# Changing a minibinder against a Paraburkholderia LprI-like protein

The target was a lysozyme inhibitor LprI-like N-terminal domain-containing protein from Paraburkholderia.

Target sequence: MMRHIKKSAASILMLLVPLLFHSTASGKTIYSVGFDYRKAVPSSVYFAGKSHKEVDHLCETGEHASTADIAACSQRDYEIIFAKLKSKIKSLEDGFKKDDAELKAEDNPIASPYFEKGQNAWIEFRDNQCYAETYSLGEASMRYMTFWDCMARITRERLDDLDSAKD

Starting binder, 63 residues: MSEEEFERLMEEYEAALDAGDIEKAREILDAMKELLEEGGLNFGAERTYEAAKRTLDKIERHR

Predicted complex (target, then binder):
């Protein structure tokens, strides 16, 4: 048998095998692909057609909930906590900006740029930590539950830290 | 290996939740914990167990 015929036959077979496995879009490929949580649809869109009370019942009891529903419940928890954090950050930023006028008039360093940079750095920290926790499993069927639970947890910790002086 | 077993337990946990079989989900969660205690699983497995535990604890409180 000529060498070129053997190589050609093996190459054709190897190419056909990958093409046949393209139909393996059975869900395993979704767990091997990176994702951008900022592009996820909001949980309110996922639960469209349900009242707030219906979603509360589903998320609290898990009754008739799919695993996709449960992951969306974790996303909803994150969204609620992050909205509270954004409001707290806005309030603190406004306070720093108000004080900065007096600091600047006295030739002191101003505070608000550092608070803003710190909050941006915290967002990067949280996002990277939660991706690391999620991706370190490799191909994992529970990765969205893991990711959104991490996002909610770290965001709650930040809010509690910023609120601790008021308790 | 322990990584393959943990992946199997994750799939079974999700299937139990889909079926509404909360007692089975708890049994599987306990098996995940036992496997983690044997060692050799990574940080992501530990965090996934904790996420699953928080989910199930919440469901059990409200049933």
């Amino acid at each position: 048998m000529m060498r070129h015929i053997k190589k050609s036959a093996a190459s054709i077979l190897m190419l056909l095998v990958p093409l046949l496995f393209h139909s393996t879009a059975s869900g395993k490929t979704i767990y091997s692909v990176g994702f951008d949580y900022r592009k996820a649809v909001p949980s309110s869109v996922y639960f469209a057609g349900k009242s707030h009370k219906e979603v509360d019942h589903l998320c609290e009891t898990g009754e008739h909930a799919s695993t996709a529903d449960i992951a969306a419940c974790s996303q909803r928890d994150y969204e609620i906590i992050f909205a509270k954090l954004k409001s707290k950050i806005k309030s603190l930023e406004d306070g720093f900006k108000k004080d900065d006028a007096e600091l600047k008039a006295e030739d002191n360093p101003i505070a608000s740029p550092y608070f803003e940079k710190g909050q941006n750095a915290w967002i990067e920290f949280r996002d990277n930590q939660c991706y690391a926790e999620t991706y370190s499993l490799g191909e994992a069927s529970m990765r969205y539950m893991t990711f959104w639970d991490c996002m909610a947890r770290i965001t709650r910790e930040r809010l509690d830290d910023l609120d601790s002086a008021k308790d | 290996m322990s990584e393959e077993e943990f992946e199997r337990l994750m799939e079974e946990y999700e299937a139990a939740l889909d079926a509404g079989d909360i007692e089975k989900a708890r049994e599987i969660l306990d098996a995940m914990k036992e496997l983690l205690e044997e060692g050799g699983l990574n940080f992501g497995a530990e965090r996934t167990y904790e996420a699953a535990k928080r989910t199930l604890d919440k469901i059990e409180r409200h049933r």

The target's site combined nonpolar side chains (Ile70, Leu137, Met142, Met145) with charged ones (Glu60, Glu133, Asp149, Arg153), on helices and adjoining loops. The binder faced it mainly with its first and third helices.

All structures and binding outcomes here were computed, not measured. Each step changed the template, meaning the best design so far.

## Step 1. Positions 45, 48 and 62

The binder's changes were alanine 45 to histidine, threonine 48 to alanine and histidine 62 to asparagine. On the target, Ala45 had grazed Leu137, Thr48 had touched Leu137 and Met142 and hydrogen-bonded to Thr146, and His62 had met Glu60 and Thr61.

Together, these changes presumably made the binder superior to the template in predicted binding, and they were kept. His45 and Ala48 rested against Leu137, while Asn62 preserved its predecessor's contacts. Covering the leucine may have outweighed the lost hydrogen bond.

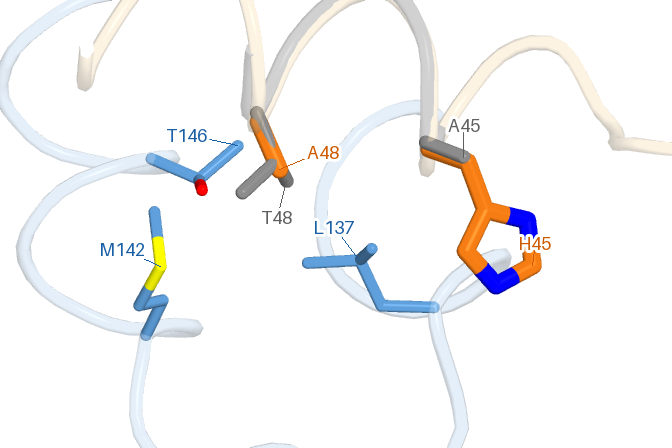
Threonine 48 to alanine and alanine 45 to histidine near Leu137, Met142 and Thr146, with old side chains gray, new ones orange and target residues blue. Here and below, any dashes link polar atoms that lie close in one sampled model; only those that persist from model to model count as bonds in the text.

## Step 2. Position 44

The change was glycine 44 to proline. The glycine's backbone had hydrogen-bonded to target Ser136.

Carrying proline, the binder was predicted to be far weaker, and the template stayed. No reliable complex emerged. Proline restricts the backbone and lacks an amide hydrogen, which may have mattered in this particular sequence.

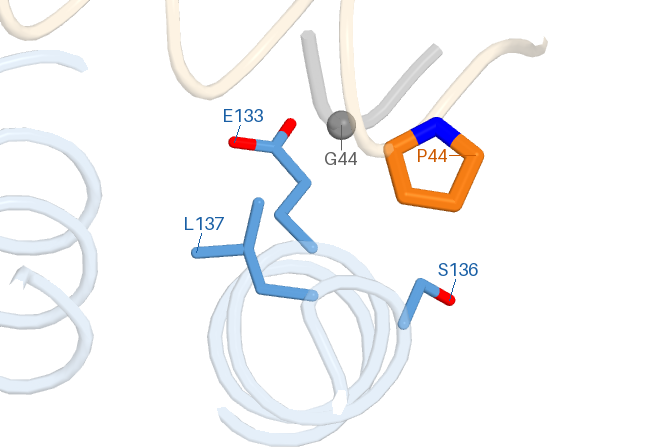
Glycine 44 to proline near target Glu133, Ser136 and Leu137.

## Step 3. Positions 10 and 51

This step combined methionine 10 to glutamine with alanine 51 to phenylalanine. Met10 had touched target Leu137 and Met142, and Ala51 target Asp149.

The resulting binder was a comparable predicted hit and was not kept. Phe51 reached target Ile70, Met142, Met145 and Asp149, and Gln10 hydrogen-bonded to Met142's backbone. Losses, including binder Lys58's salt bridge to target Asp77, perhaps offset these gains.

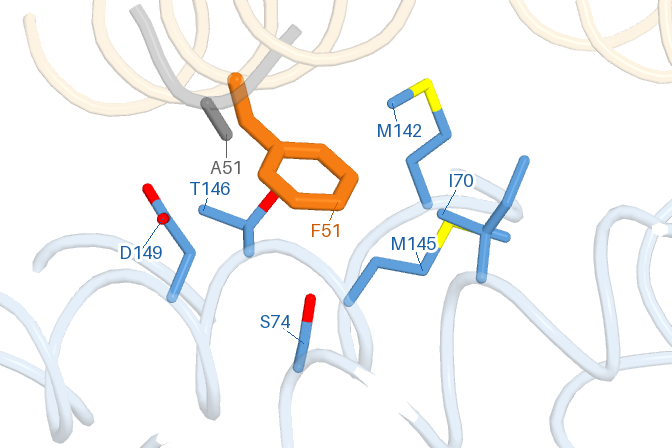
Alanine 51 to phenylalanine among target Ile70, Met142, Met145 and Asp149.

## Step 4. Positions 51 and 55

Alanine 51 to phenylalanine returned, with threonine 55 to glutamine. Ala51 had touched target Asp149, while Thr55 had only brushed target Ile70 and Met145.

The prediction for this pair was an improvement, and both were kept. Phe51 made the same contacts as in step 3, and Gln55 lay against Ile70. Together they probably covered the nonpolar patch better.

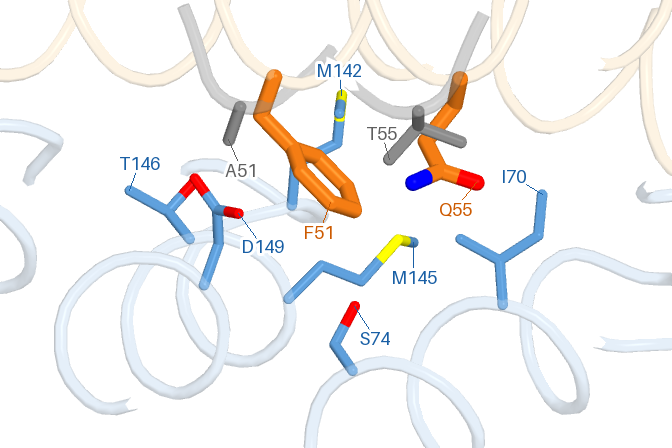
Alanine 51 to phenylalanine and threonine 55 to glutamine near target Ile70, Met142 and Met145.

## Step 5. Positions 13 and 17

Next came tyrosine 13 to phenylalanine and leucine 17 to isoleucine. Tyr13 had skimmed target Met142, and Leu17 had touched target Thr67.

Relative to the template, the pair strengthened the predicted association and was carried forward. The contacts stayed the same and did not explain the gain.

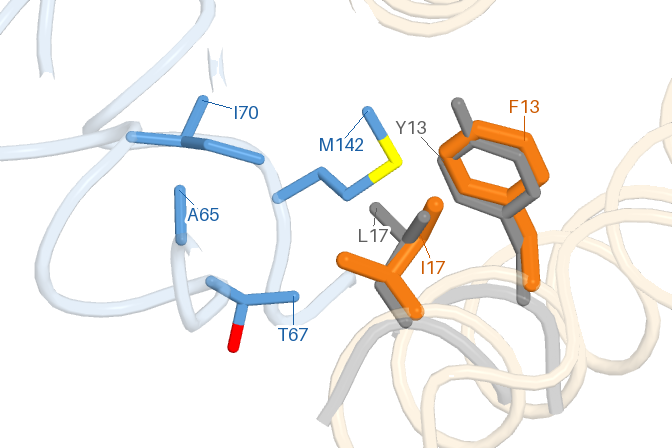
Leucine 17 to isoleucine and tyrosine 13 to phenylalanine near target Thr67, Ile70 and Met142.

## Step 6. Positions 51, 59 and 62

The changes were phenylalanine 51 to tyrosine, isoleucine 59 to glutamate and asparagine 62 to isoleucine. Phe51 had covered the nonpolar patch, and the other two had touched target Gly62 and Thr61, respectively.

In modelled binding, these changes made the binder far inferior, and they were dropped. It had no dependable placement. A buried hydroxyl or a new negative charge near target Glu60 might have been responsible.

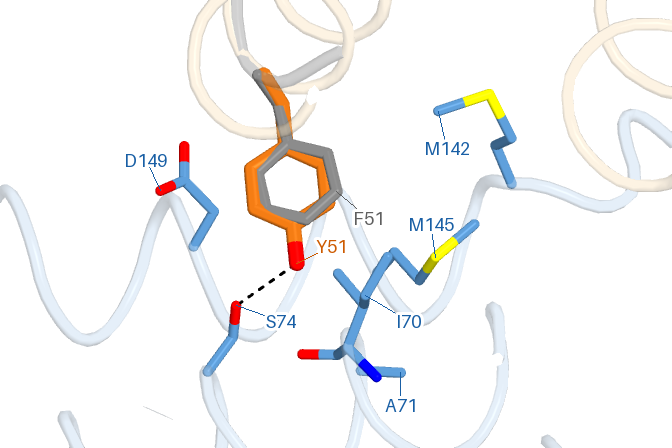
Phenylalanine 51 to tyrosine near target Ile70, Met142, Met145 and Asp149.

## Step 7. Positions 44 and 47

Glycine 44 to proline was paired with arginine 47 to histidine. Gly44 had bonded to target Ser136. Arg47 had formed a salt bridge with target Glu133, close to the like-charged target Arg153.

With both, the binder was expected to bind much as before, and the template stayed. Pro44 touched Glu133, and His47 hydrogen-bonded to Glu133 and Arg153. Proline's effect apparently depended on the surrounding sequence.

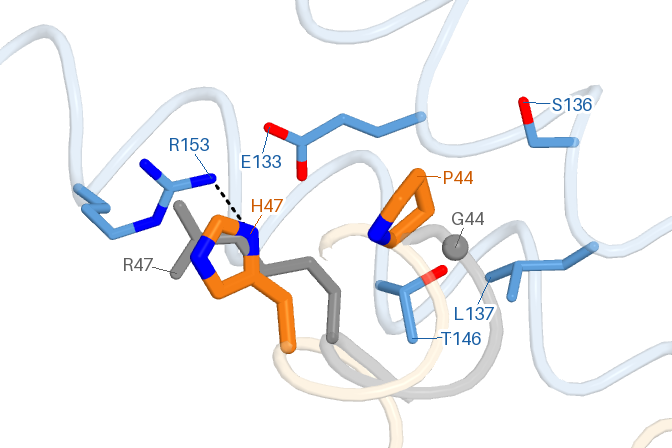
Arginine 47 to histidine and glycine 44 to proline near target Glu133, Ser136 and Arg153.

## Step 8. Position 7

The change was glutamate 7 to leucine. Glu7 had made only glancing contact with target Leu137.

The leucine variant was a stronger predicted hit and became the template. Leu7 settled against target Ala140. A nonpolar side chain likely suited this spot, which also lay near the acidic target Glu139.

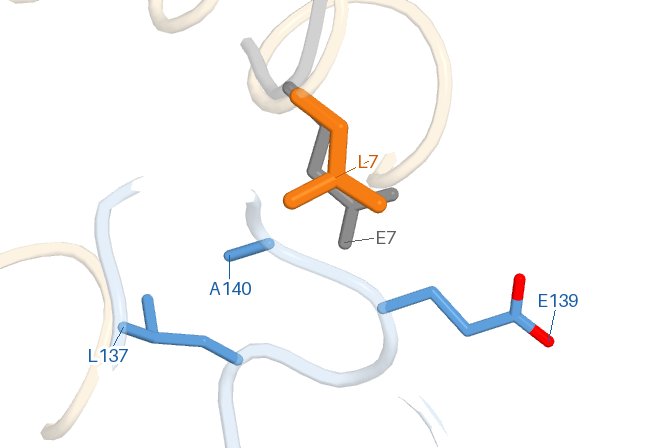
Glutamate 7 to leucine near target Leu137, Glu139 and Ala140.

## Step 9. Positions 42, 47 and 59

This step made asparagine 42 to glutamine, arginine 47 to isoleucine and isoleucine 59 to leucine. On the target, Asn42 had hydrogen-bonded to Ser136, Arg47 had paired with Glu133, and Ile59 had touched Gly62.

The computed verdict was a large setback, and nothing was kept. Leu59 still touched Gly62, but Gln42 lost the hydrogen bonds and Ile47 hardly reached Glu133. Leaving those polar groups without partners was a plausible cause.

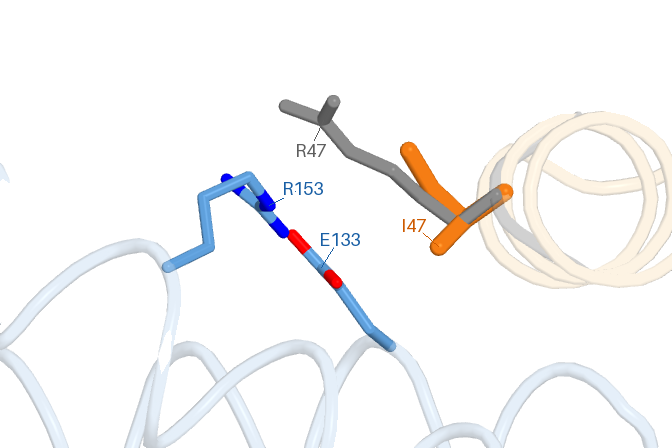
Arginine 47 to isoleucine near target Glu133 and Arg153.

## Step 10. Positions 7, 14 and 44

The changes were leucine 7 to phenylalanine, glutamate 14 to leucine and glycine 44 to asparagine. On the target, Leu7 had touched Ala140 and Gly44 had bonded to Ser136. Glu14 had hydrogen-bonded to Ser141 and touched Thr67, Met142 and Met145.

The trio greatly weakened the predicted association and was discarded. Phe7 added target Leu137, Leu14 lost Ser141, and Asn44 bonded to Ser136 while binder Asn42 lost part of its hold there. No single cause could be isolated.

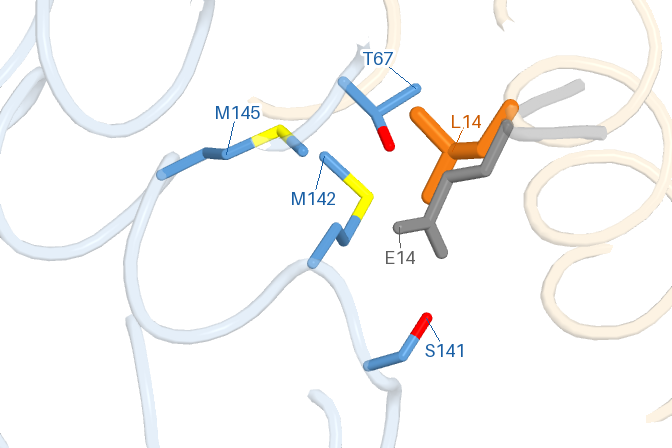
Glutamate 14 to leucine near target Thr67, Ser141, Met142 and Met145.

## Step 11. Position 58

The change was lysine 58 to asparagine. Lys58 had hydrogen-bonded to target Cys59's backbone and lain along target Glu60 and Thr61.

Asparagine made the binder inferior in modelled binding, so lysine stayed. Asn58 made just a hydrogen bond to Glu60's backbone. Lysine's reach and positive charge probably suited this acidic edge.

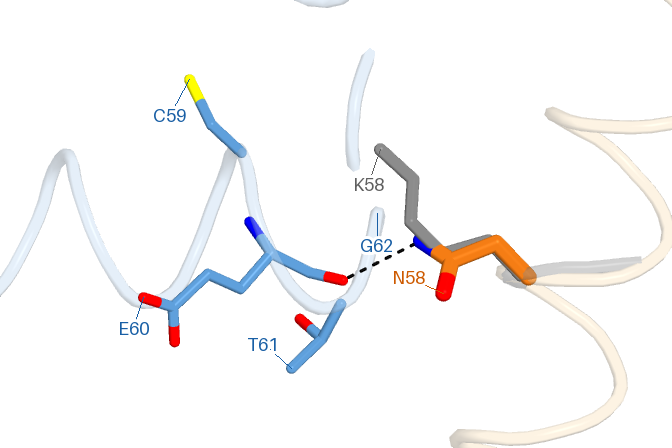
Lysine 58 to asparagine near target Cys59, Glu60 and Thr61.

## Step 12. Positions 47 and 49

Arginine 47 to histidine came with tyrosine 49 to tryptophan. Arg47 had contacted target Glu133 and Arg153, while Tyr49 had no lasting target contact.

Carrying these, the binder was no different in predicted strength, and neither was kept. His47 hydrogen-bonded to Glu133, perhaps standing in for the salt bridge, and Trp49 stayed clear of the target.

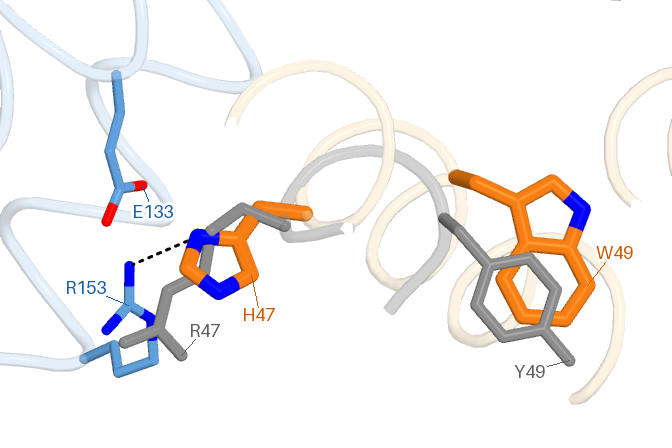
Arginine 47 to histidine and tyrosine 49 to tryptophan, with target Glu133 and Arg153.

## Step 13. Positions 48 and 55

The changes were alanine 48 to lysine and glutamine 55 to phenylalanine. Ala48 had touched target Leu137, and Gln55 target Ile70.

This binder was a far weaker predicted hit and was set aside. No trustworthy arrangement was found. Either larger side chain could have crowded the interface.

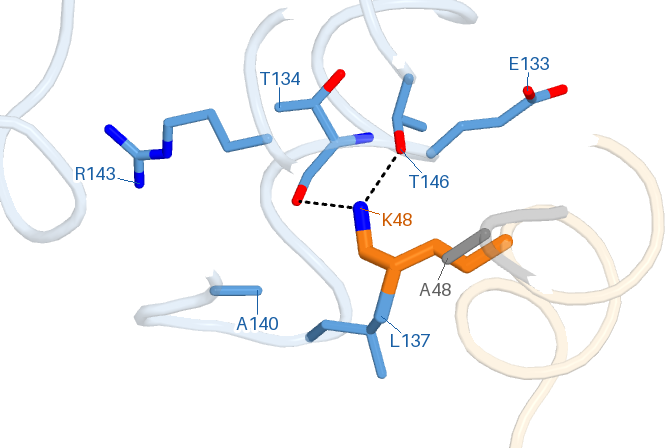
Alanine 48 to lysine near target Leu137, Arg143 and Thr146.

## Step 14. Positions 14, 42 and 52

This step made glutamate 14 to aspartate, asparagine 42 to aspartate and alanine 52 to glycine. On the target, Glu14 had contacted Thr67, Ser141 and both methionines, Asn42 had bonded to Ser136, and Ala52 had grazed Met142.

The predicted result was a setback, and the template stayed. Asp14 lost the methionines, Asp42 kept just one of its bonds to Ser136, and Gly52 made no steady contact. Glycine may also have loosened the helix.

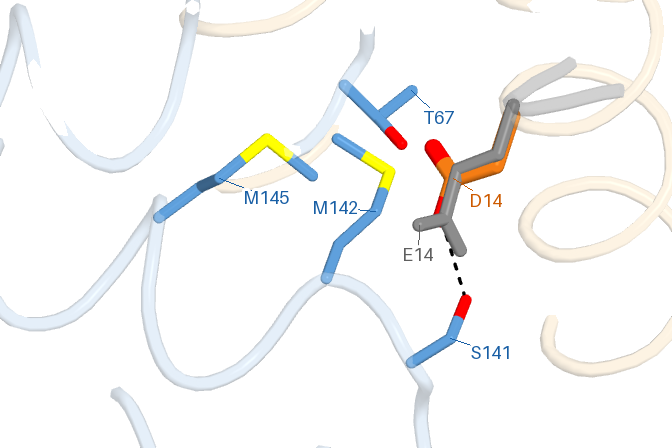
Glutamate 14 to aspartate near target Thr67, Ser141, Met142 and Met145.

## Step 15. Positions 14 and 18

Glutamate 14 to leucine was joined by aspartate 18 to glutamate. Glu14 had spanned target Thr67, Ser141 and both methionines, and Asp18 had hydrogen-bonded to Thr67.

The pair left the predicted association essentially unaltered and was not kept. Leu14 touched only target Met145, while Glu18 shifted to target His64, Ala65 and Ser66. The new contacts may have balanced the losses.

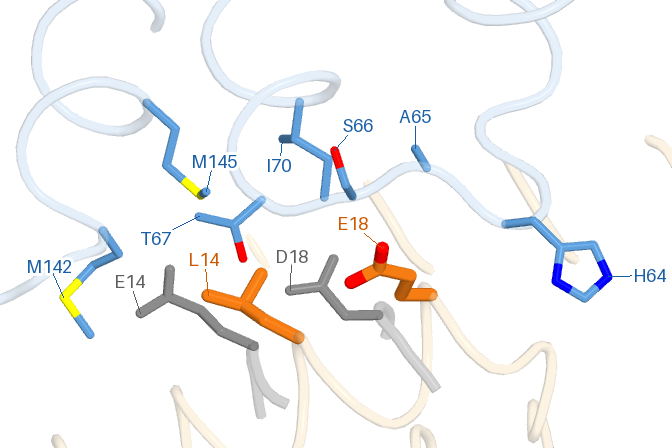
Glutamate 14 to leucine and aspartate 18 to glutamate near target His64, Ser66, Thr67 and Met145.

## Step 16. Positions 5, 10, 14 and 47

The changes were glutamate 5 to glutamine, methionine 10 to glutamine, glutamate 14 to alanine and arginine 47 to histidine. Glu5 had no steady target contact. Met10 had touched target Ala140 and Met142, while Glu14 had bonded to target Ser141 and Arg47 to target Glu133.

In predicted binding, the set made the binder superior, and all four were kept. Gln5 remained away from the target and Gln10 only brushed it. Ala14 touched Met142, binder Glu11 took over bonding to Ser141, and His47 bridged Glu133 and target Arg153. Removing charges while keeping polar partners may have helped, though no single change could be credited.

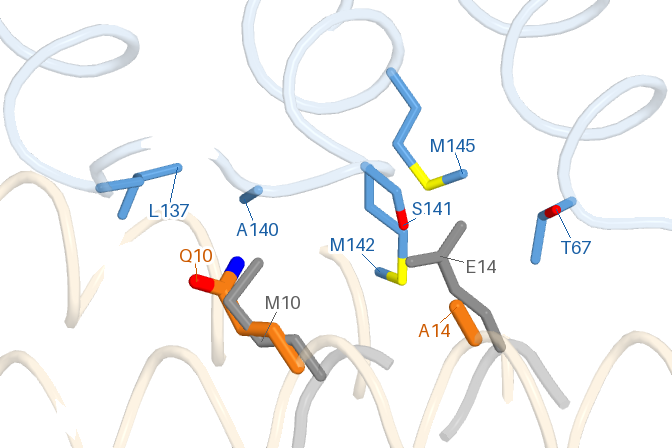
Glutamate 14 to alanine and methionine 10 to glutamine near target Ala140, Ser141 and Met142.

## Step 17. Positions 17 and 51

The changes were isoleucine 17 to valine and phenylalanine 51 to arginine. Ile17 had touched target Thr67, and Phe51 target Ile70, Met145 and Asp149.

Carrying both, the binder was expected to be far weaker, and the template stayed. Val17 retained Thr67, while Arg51 formed a salt bridge with Asp149 but lost Ile70. The bridge probably could not repay the loss of nonpolar packing.

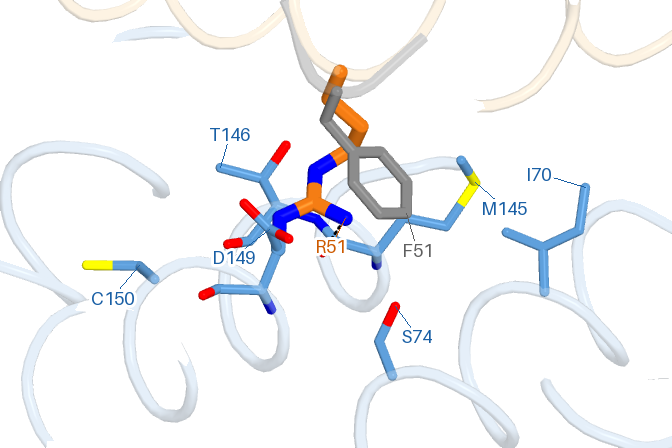
Phenylalanine 51 to arginine near target Ile70, Met145 and Asp149.

## What the target favors

The best design came from step 16. It was predicted to bind far better than the start, with a confidently modelled interface.

Final binder: MSEEQFLRLQEEFAAAIDAGDIEKAREILDAMKELLEEGGLNFGHEHAYEFAKRQLDKIERNR

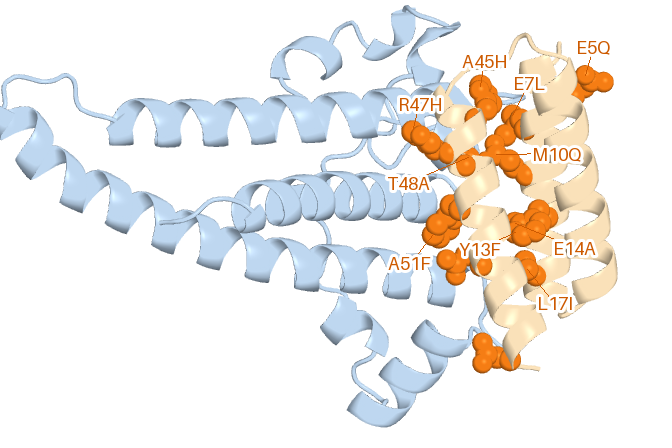
The final complex, with the target pale blue, the binder pale orange and side chains differing from the start as orange spheres.

The predictions favor nonpolar cover at the center: binder Phe51, beside Gln55, over the target's Ile70 and Met145 patch, and a small residue at 48, beside His45, against target Leu137. Along the first helix, they favor Leu7 on target Ala140, Phe13 and Ala14 on target Met142, and Ile17 on target Thr67.

Around these, they favor polar partners: binder Glu11 for target Ser141, Asp18 for Thr67, Asn42 for Ser136, histidine or arginine at 47 for Glu133, Arg54 for Asp149, and the long, positive Lys58 beside Glu60.

They disfavor shortening Lys58 to asparagine and, depending on context, proline at 44. Tyrosine or arginine at 51, isoleucine at 47, and lysine at 48 with phenylalanine at 55 also look worth avoiding, although each was tried only alongside other changes.